# Side-chain swaps in a minibinder against 7-carboxy-7-deazaguanine synthase

The target was bacterial 7-carboxy-7-deazaguanine synthase.

Target sequence: MTARSPSARASASTRPRRRSTTGTRASSSTCCDSSLTTTPDRRLPVAPVAALPARQRLRINEIFYSIQGESTFAGRPCVLVRLTGCQMRCTWCDTEYSFYEGAWMRVDDVIERVLSYDCPLAEVTGGEPLLQPGVHTLMSGLCDQGLEVLLETGGGLDISGVDPRVRRIVDLKCPASGEVSNNHWPNLLDLRATDEVKLVVQDRDDYEWAREAIREHRIDRRCAVHLSPVWDALEPAQLASWVLEDGLPVRVSLQLHKALWGGEARGV

Starting binder sequence: QRYAKYFAGNDKAFEAFLEFQLPEYAEDFSAEDAAEDFADYVNFNDPKQLKLFRKYMKKYYPDYDIDAFVAEKQ

In silico complex, binder last:
């Protein structure tokens, strides 16, 4: 059996068409009409998802069961939750489809969907998951259910509010990304031993920049550090040669899921 | 305003938050609901964030007096 599962990405058709007048067609008096006691087990209509407080809802691109591809967890079965939206436009991003595609889900429904895979490892990723306040509710809820939870974040938003049980995989953007000026450098002072830092490297200039950043901030002394080559721009062997030549205390991290299913596959 | 620190120092992320969420919100919810919900994430002492908040509220709720709302909250 393949590790690939059906994508749980909600389609646009699952969104109610109108919230202010028709989102819960059951009644305009839904909250006042809980006194309907003559029908067994009838429940009031569920409020439209977009009407929930921002901390109880998420815009989700896809939820799927696959193999963790880039971290010290690489190779393990994993449920991935990809959130919609990103404030960065890295030149090498391979998930641009997640910038706008997705549907609103209740955080509780996302948790239920993740649990349905019966997998003890979940990864919250995106775009940029920290753009959505509901991500904190999701991550803490998954931890409360006993899952190991990974967060992949682009490194531009403050990570200090993330539940301490969550393992944070934090990007540090190199110059070729076009987003180096948007790194939130204070995050490096908040790293825990259970965190990981990932630098995506496009060329030699990026590598030298990454090497200097790692040395200057002593990142490798705080947590695992990964260098990952930009797909089709930097040969993995070339990156490995540079790391070996410098004796840099990092991991050369390849995108295992791309090796398994190819670079164009979604939902893997 | 309760979560004003959420996007502190990151106007690009705050703008993305507004741009990705308000269009979907505007399809279903009143300007008053949107103003209250999203104002929780605005630092009203940060002129750039306040300018962005006004900009996107006016874009998606052009008939709503967001300036009156902001004045009331200050």
């Amino acid at each position: 059996m393949t590790a690939r599962s059906p994508s749980a990405r909600a389609s646009a058709s699952t969104r109610p068409r109108r919230r202010s007048t028709t989102g819960t067609r059951a009644s305009s008096s839904t909250c006042c009409d809980s006194s309907l006691t003559t029908t067994p087990d009838r429940r009031l209509p569920v409020a439209p998802v977009a009407a929930l407080p921002a901390r109880q809802r998420l815009r989700i691109n896809e939820i799927f069961y696959s193999i963790q591809g880039e971290s010290t967890f690489a190779g393990r079965p994993c449920v991935l939750v990809r959130l919609t939206g990103c404030q960065m436009r890295c030149t090498w991003c391979d998930t641009e489809y997640s910038f706008y595609e997705g549907a609103w889900m209740r955080v509780d429904d996302v948790i239920e969907r993740v649990l349905s895979y019966d997998c003890p490892l979940a990864e919250v990723t995106g775009g940029e998951p920290l753009l959505q306040p509901g991500v904190h509710t999701l991550m803490s809820g998954l931890c409360d259910q006993g899952l190991e939870v990974l967060l992949e974040t682009g490194g531009g938003l403050d990570i200090s509010g993330v539940d301490p049980r969550v393992r944070r995989i934090v990007d540090l953007k190199c110059p070729a990304s076009g987003e180096v000026s948007n790194n939130h450098w204070p995050n490096l002072l908040d790293l825990r031993a259970t965190d990981e830092v990932k630098l995506v490297v496009q060329d030699r200039d990026d590598y030298e920049w990454a090497r200097e950043a790692i040395r200057e901030h002593r990142i490798d002394r705080r947590c695992a550090v990964h260098l990952s080559p930009v797909w089709d721009a930097l040969e993995p062997a070339q990156l490995a040669s540079w790391v070996l030549e410098d004796g840099l205390p990092v991991r050369v991290s390849l995108q295992l899921h791309k090796a398994l299913w190819g670079g164009e596959a979604r939902g893997v | 305003q309760r979560y004003a620190k959420y996007f502190a120092g990151n106007d690009k992320a705050f703008e993305a938050f507004l741009e990705f969420q308000l269009p979907e919100y505007a399809e279903d919810f009143s300007a008053e609901d949107a103003a209250e919900d999203f104002a929780d994430y605005v630092n009203f002492n940060d002129p750039k964030q306040l300018k962005l908040f006004r900009k996107y509220m006016k874009k998606y709720y052009p008939d709503y007096d967001i300036d009156a709302f902001v004045a009331e909250k200050q």

All structures and binding effects were predicted rather than measured, and experiments might show otherwise.

## Step 1: Y6T

Y6T replaced a tyrosine in the binder's N-terminal loop, whose contacts were unknown because the starting design could not be placed reliably. The predicted verdict was a greatly improved binder, which became the parent for further swaps. T6 lay against target L157 and formed a backbone-to-backbone hydrogen bond with target D158. A small, polar side chain may have let the two backbones meet.

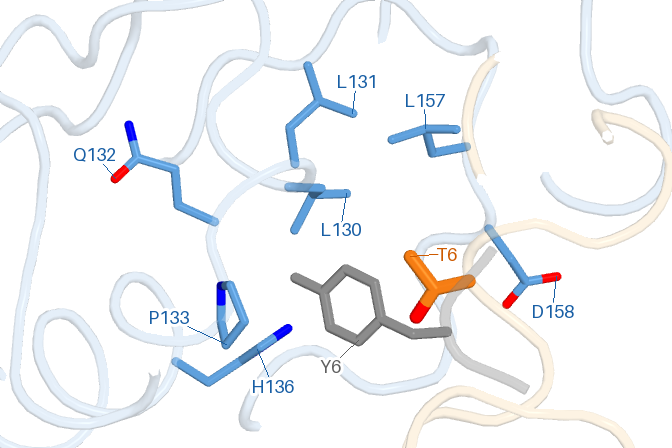
Y6T near target L157 and D158, with the old side chain gray, the new one orange and target residues blue. The close-ups each come from a single predicted structure, whose polar contacts are dashed; only those that persist from model to model count as bonds in the text.

## Step 2: K5M/F7Y/E24D/D40H

In the binder's loop, K5 rested on target D158 and F7 on target L157. Binder E24 (helix 1) grazed target A50, R57 and W104, and binder D40 (helix 2) grazed target R55. The variant's computed affinity came out far behind the parent's. No reliable pose remained, and no single swap could be blamed.

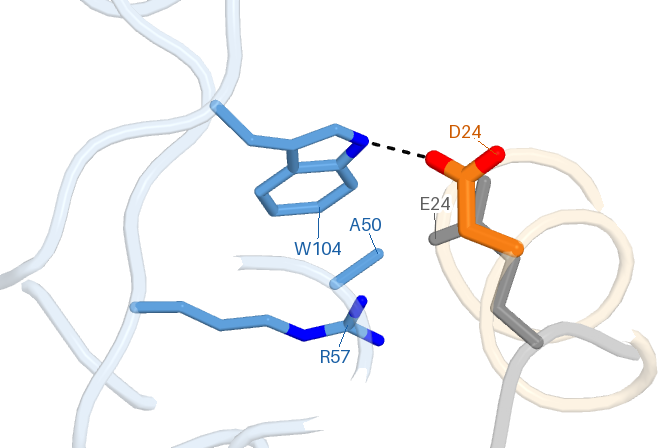
E24D beside target A50, R57 and W104.

## Step 3: Y25R/F29M

Binder Y25, in helix 1, lay against target P53 and A54, while F29, in the following loop, covered target A51, L52 and P53. According to the prediction, Y25R/F29M made the binder far better at holding the target, and both swaps were kept. R25 had no lasting contact, and M29 only brushed the same patch. However, binder E24 now met target W104, and binder D37 met target P53 and hydrogen-bonded to the backbone of target A54. Removing the rings may have let these residues settle closer.

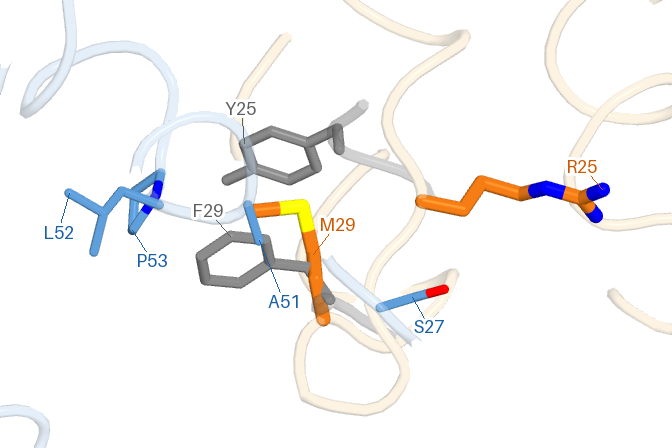
Y25R/F29M near target A51, L52 and P53, with the old binder laid onto the new pose.

## Step 4: M29F

M29F restored the ring where the binder's methionine had skimmed target A51, L52 and P53. In the model, the swap appeared to compromise binding, so M29 stayed. F29 sat more fully against all three residues, so the contacts did not explain the loss.

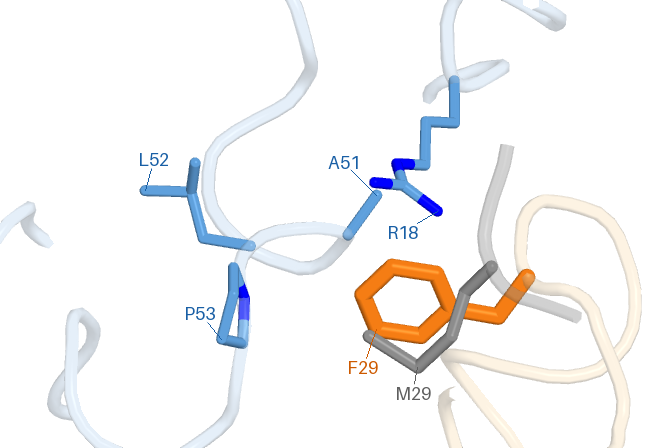
M29F beside target A51, L52 and P53.

## Step 5: A13L/A26L

Both swaps enlarged alanines in binder helix 1, where A13 sat against target Q87 and A26 had no stable partner. The predicted verdict was a severely impaired binder. The variant could not be placed with confidence. Leucine may have crowded target Q87, although neither swap was tested alone.

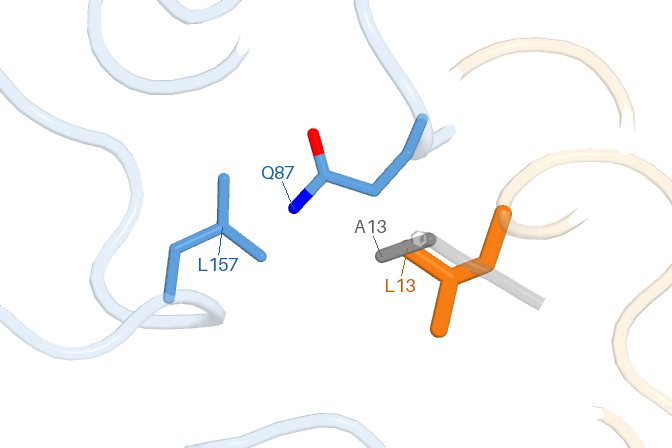
A13L beside target Q87 and L157.

## Step 6: Y3D/K5S/F7Y/D28W

In the binder's loop, Y3 touched target H136 and G161, K5 touched target D158, and F7 touched target L131 and L157. D28, in helix 1, had no lasting contact. Set against the parent, the variant came out behind in predicted affinity.

D3 formed a salt bridge with target R55, S5 and Y7 hydrogen-bonded to target D158 and the L131 backbone respectively, and W28 covered target P48 and A51. However, binder F17 left target L131, and binder E24 left target W104. Lost packing may have outweighed the added polar bonds.

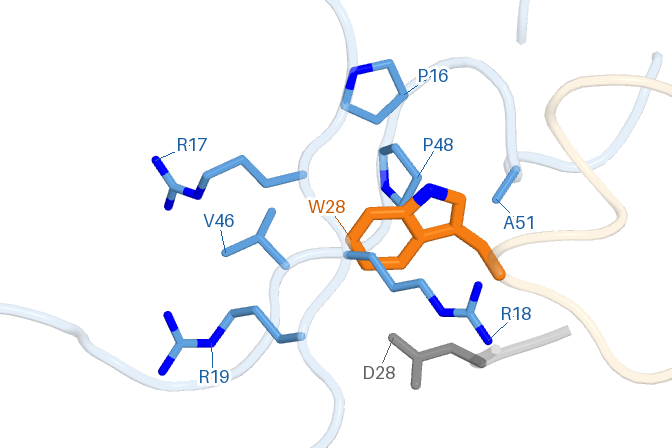
D28W near target P48 and A51, with the old binder laid onto the new pose.

## Step 7: F20V

F20V shrank a residue in binder helix 1 that lay against target R59, W104 and Q132. According to the prediction, it made the binder far worse at holding the target. V20 reached only W104, and binder F17 came off target L131. Valine was probably too short to span this surface.

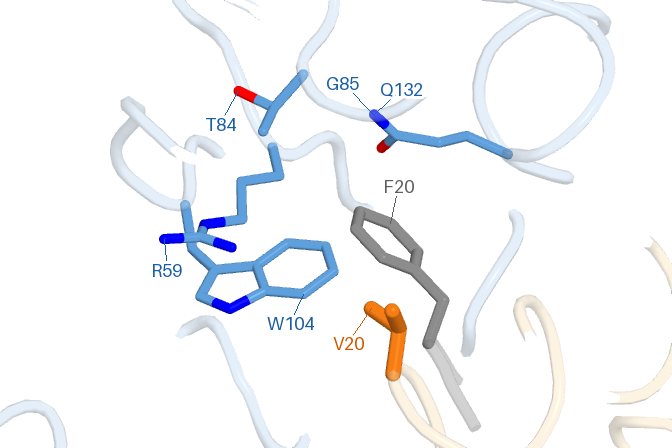
F20V among target R59, W104 and Q132.

## Step 8: F20H/R25L

These helix 1 swaps replaced binder F20, which spanned target R59, W104 and Q132, and binder R25, which had no steady partner. In the calculation, the pair appeared to compromise binding severely. H20 merely grazed target W104, while L25 met target A51 and R57. As with valine, losing the large nonpolar ring was a likely cause, though R25L may have contributed.

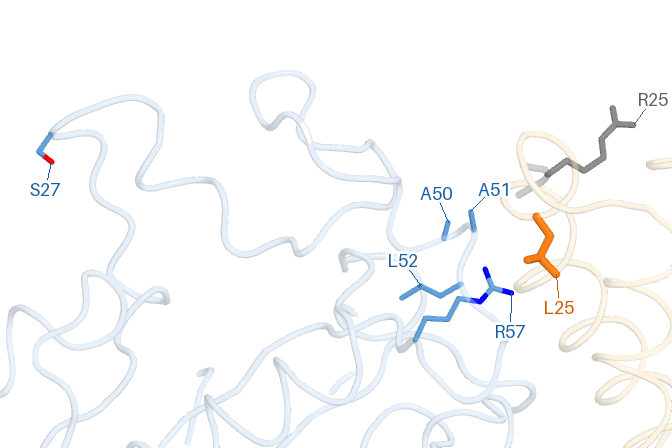
R25L near target A51 and R57.

## Step 9: Y3H

Y3H altered the binder loop residue resting on target H136 and G161. The computed verdict was a greatly impaired binder. H3 made no persistent contact, suggesting that the larger tyrosine ring had helped anchor the N-terminus.

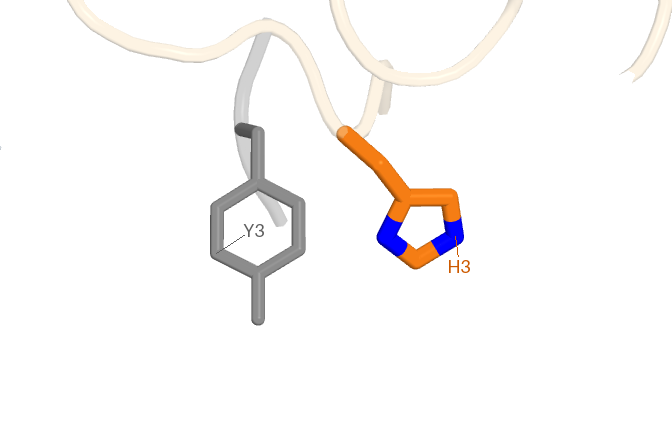
Y3H, with the old binder laid onto the new pose and no target residue close enough to draw.

## Step 10: T6L/D40E

In the binder's loop, T6 touched target L157 and bonded to the backbone of target D158, while D40 in helix 2 skimmed target R55. The variant's modelled affinity fell far behind the parent's. L6 made only glancing contacts and lost the backbone bond, whereas E40 still skimmed R55. Binder Y3 traded target G161 for R55, and binder F17 left target L131. Leucine's bulk probably displaced the loop, though the swap was not isolated.

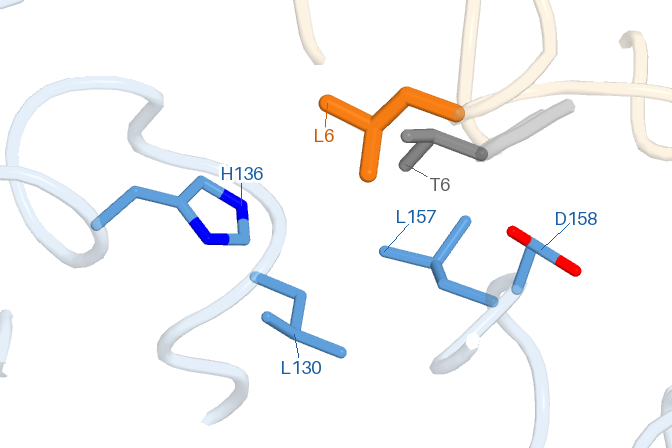
T6L among target L130, H136, L157 and D158.

## Step 11: R2Y/N10K/F17Y/Q21V

In the binder's loop, R2 had no stable contact and N10 hydrogen-bonded to the backbone of target G156. In helix 1, F17 lay on target L131 and P133, and Q21 hydrogen-bonded to target R57. The prediction was that these swaps made the binder far worse at holding the target.

The pose shifted: Y2 met target P133 and H136, K10 met target L157 and H184, Y17 kept the old partners, and V21 met target W104. Binder Y3 lost its packing and T6 its backbone bond, which may have cost more than the new contacts supplied.

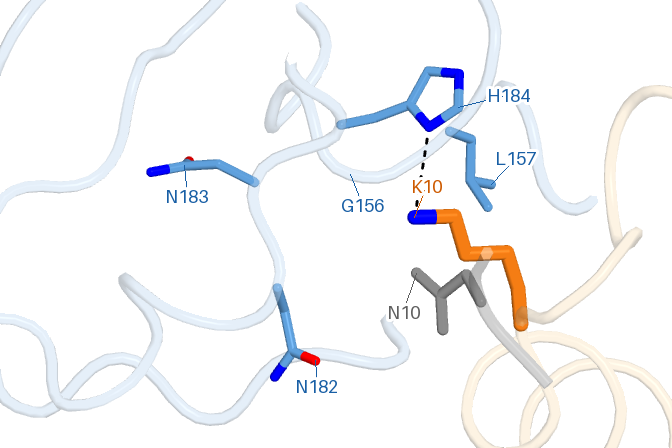
N10K near target G156, L157 and H184.

## Step 12: Q21Y/R25Y/D28F/M29F

In binder helix 1, Q21 hydrogen-bonded to target R57, while R25 and D28 lacked steady partners. In the next loop, M29 brushed target A51, L52 and P53. In the model, the swaps appeared to boost binding, and the variant became the parent.

Y21 lay on target A54 and P133, and Y25 on target P53 and A54, with a hydrogen bond to the A54 backbone. F28 covered target P48, A50 and A51, and F29 covered target A51 to P53. Binder E24 gained a salt bridge to target R57, although N10 lost its hydrogen bond and F20 some of its packing. The design had ranked higher without Y25 and F29 in step 3, so the four rings may have worked jointly on this proline- and alanine-rich surface.

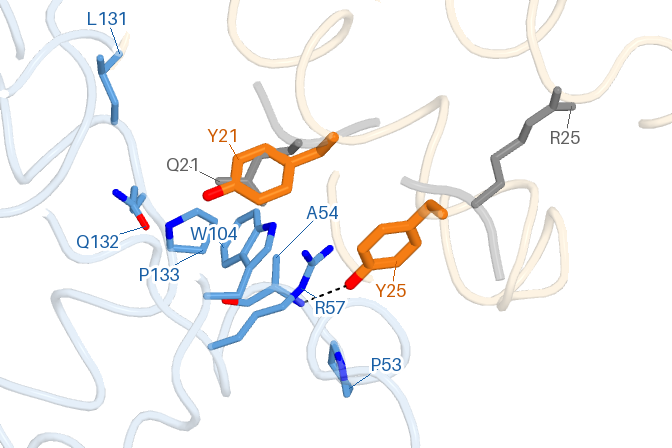
Q21Y/R25Y near target P53, A54, R57 and P133.

## Step 13: T6I/Y21E

Binder T6 held the loop against target L157 and D158, and Y21 in helix 1 rested on target A54 and P133. The predicted verdict on T6I/Y21E was a heavily impaired binder. No dependable pose emerged. Extra bulk in the loop, a charge facing nonpolar residues, or both could have been responsible.

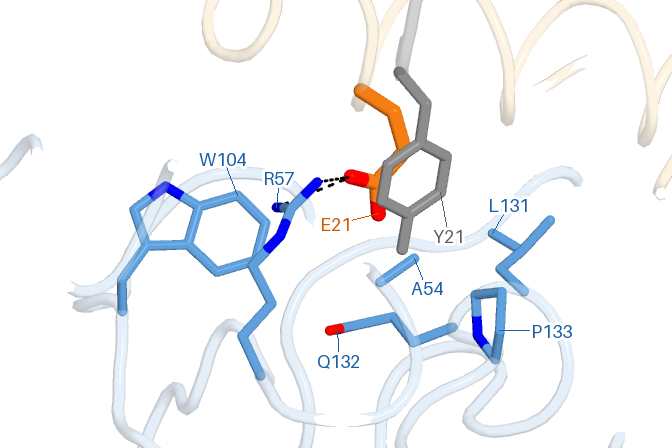
Y21E near target A54, R57 and P133.

## Step 14: K5T/Y21I

Binder K5, in the loop, leaned on target D158, while Y21 in helix 1 bridged target A54 and P133. The variant's predicted affinity came out far behind the parent's. T5 hydrogen-bonded to target D158 and S160, but I21 only grazed target R57 and P133. Losing the ring's reach seemed the likelier cause, consistent with step 13, though neither step isolated it.

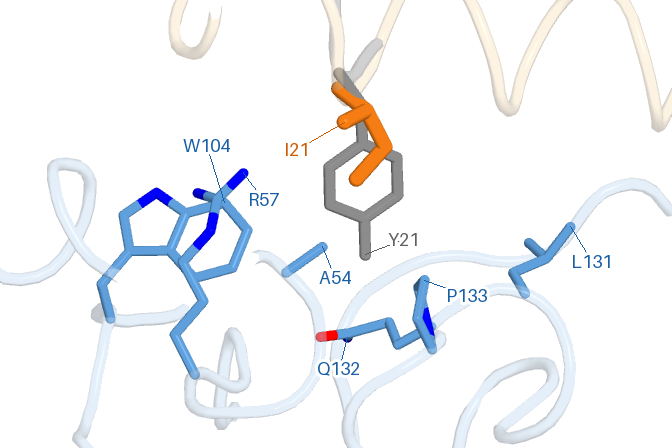
Y21I near target A54, R57 and P133.

## Step 15: F7Y

F7Y added a hydroxyl to the binder loop ring lying on target L131 and L157. According to the prediction, it made the binder worse at holding the target. Y7 kept both contacts and hydrogen-bonded to the L131 backbone. That bond may not have repaid the cost of stripping water from a hydroxyl between leucines, a penalty that could also have contributed in steps 2 and 6.

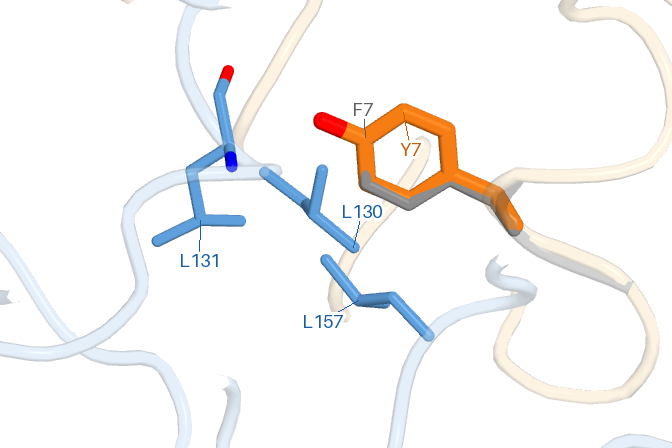
F7Y beside target L130, L131 and L157.

## Step 16: T6V/N10Q/F17M/Y41M

In the binder's loop, T6 engaged target L157 and D158, and N10 skimmed target Q87, G156 and L157. F17 (helix 1) lay on target L131 and P133, and Y41 (helix 2) on target P133. In the calculation, the swaps appeared to compromise binding severely.

V6 and M41 preserved the old contacts, and Q10 gained hydrogen bonds to target G156 and N182. However, M17 only brushed target L131, binder R2 and Y3 lost target G161, and binder Y25 lost its packing on target A54. Removing the F17 ring was a plausible cause, untested on its own.

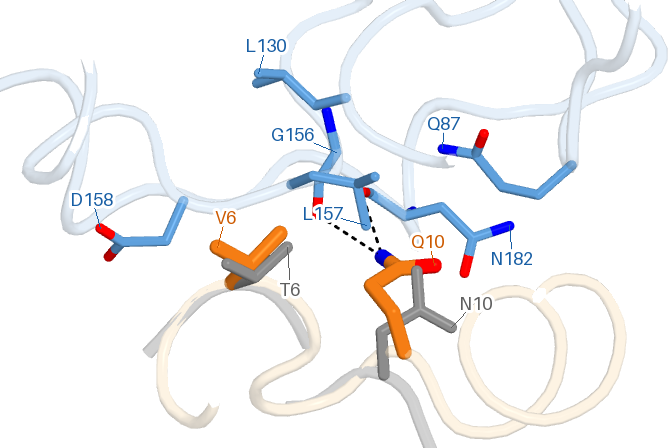
T6V/N10Q near target G156, L157, D158 and N182.

## The best design and what the target favored

The step 12 variant ranked best overall, with predicted binding far better than the start's. Its net changes were Y6T/Q21Y/D28F.

Final binder sequence: QRYAKTFAGNDKAFEAFLEFYLPEYAEFFSAEDAAEDFADYVNFNDPKQLKLFRKYMKKYYPDYDIDAFVAEKQ

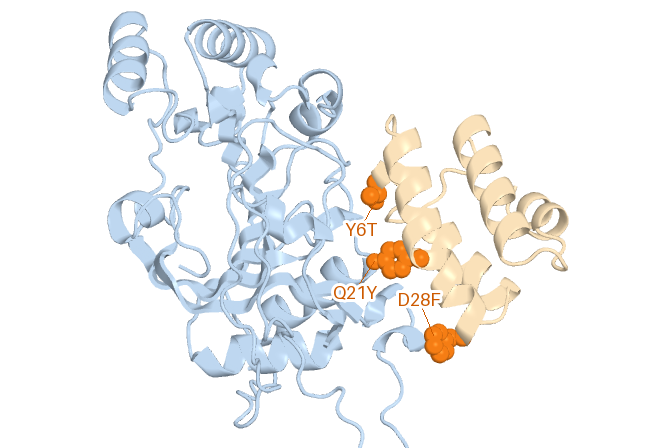
The final complex, with the target pale blue, the binder pale orange and side chains differing from the start as orange spheres.

The predictions favored a binder loop held against target L157 and D158, with a compact threonine at position 6, tyrosine at 3 and phenylalanine at 7. Along helix 1, they favored F20 against target W104 and, on evidence from combined swaps only, a small A13 by target Q87 and F17 on target L131 and P133. Aromatic residues at binder positions 21, 25, 28 and 29 were favored as a group over the target's nonpolar stretch from P48 to A54. The modelled interface also included salt bridges from binder E24 and D37 to target R57 and R55, and packing of binder F38 and Y41 against target A54 and P133, respectively.

The predictions disfavored bulk at binder position 6, a hydroxyl on the ring at 7, and variants with smaller side chains at 3, 20 or 21. Added hydrogen bonds generally did not make up for lost nonpolar packing.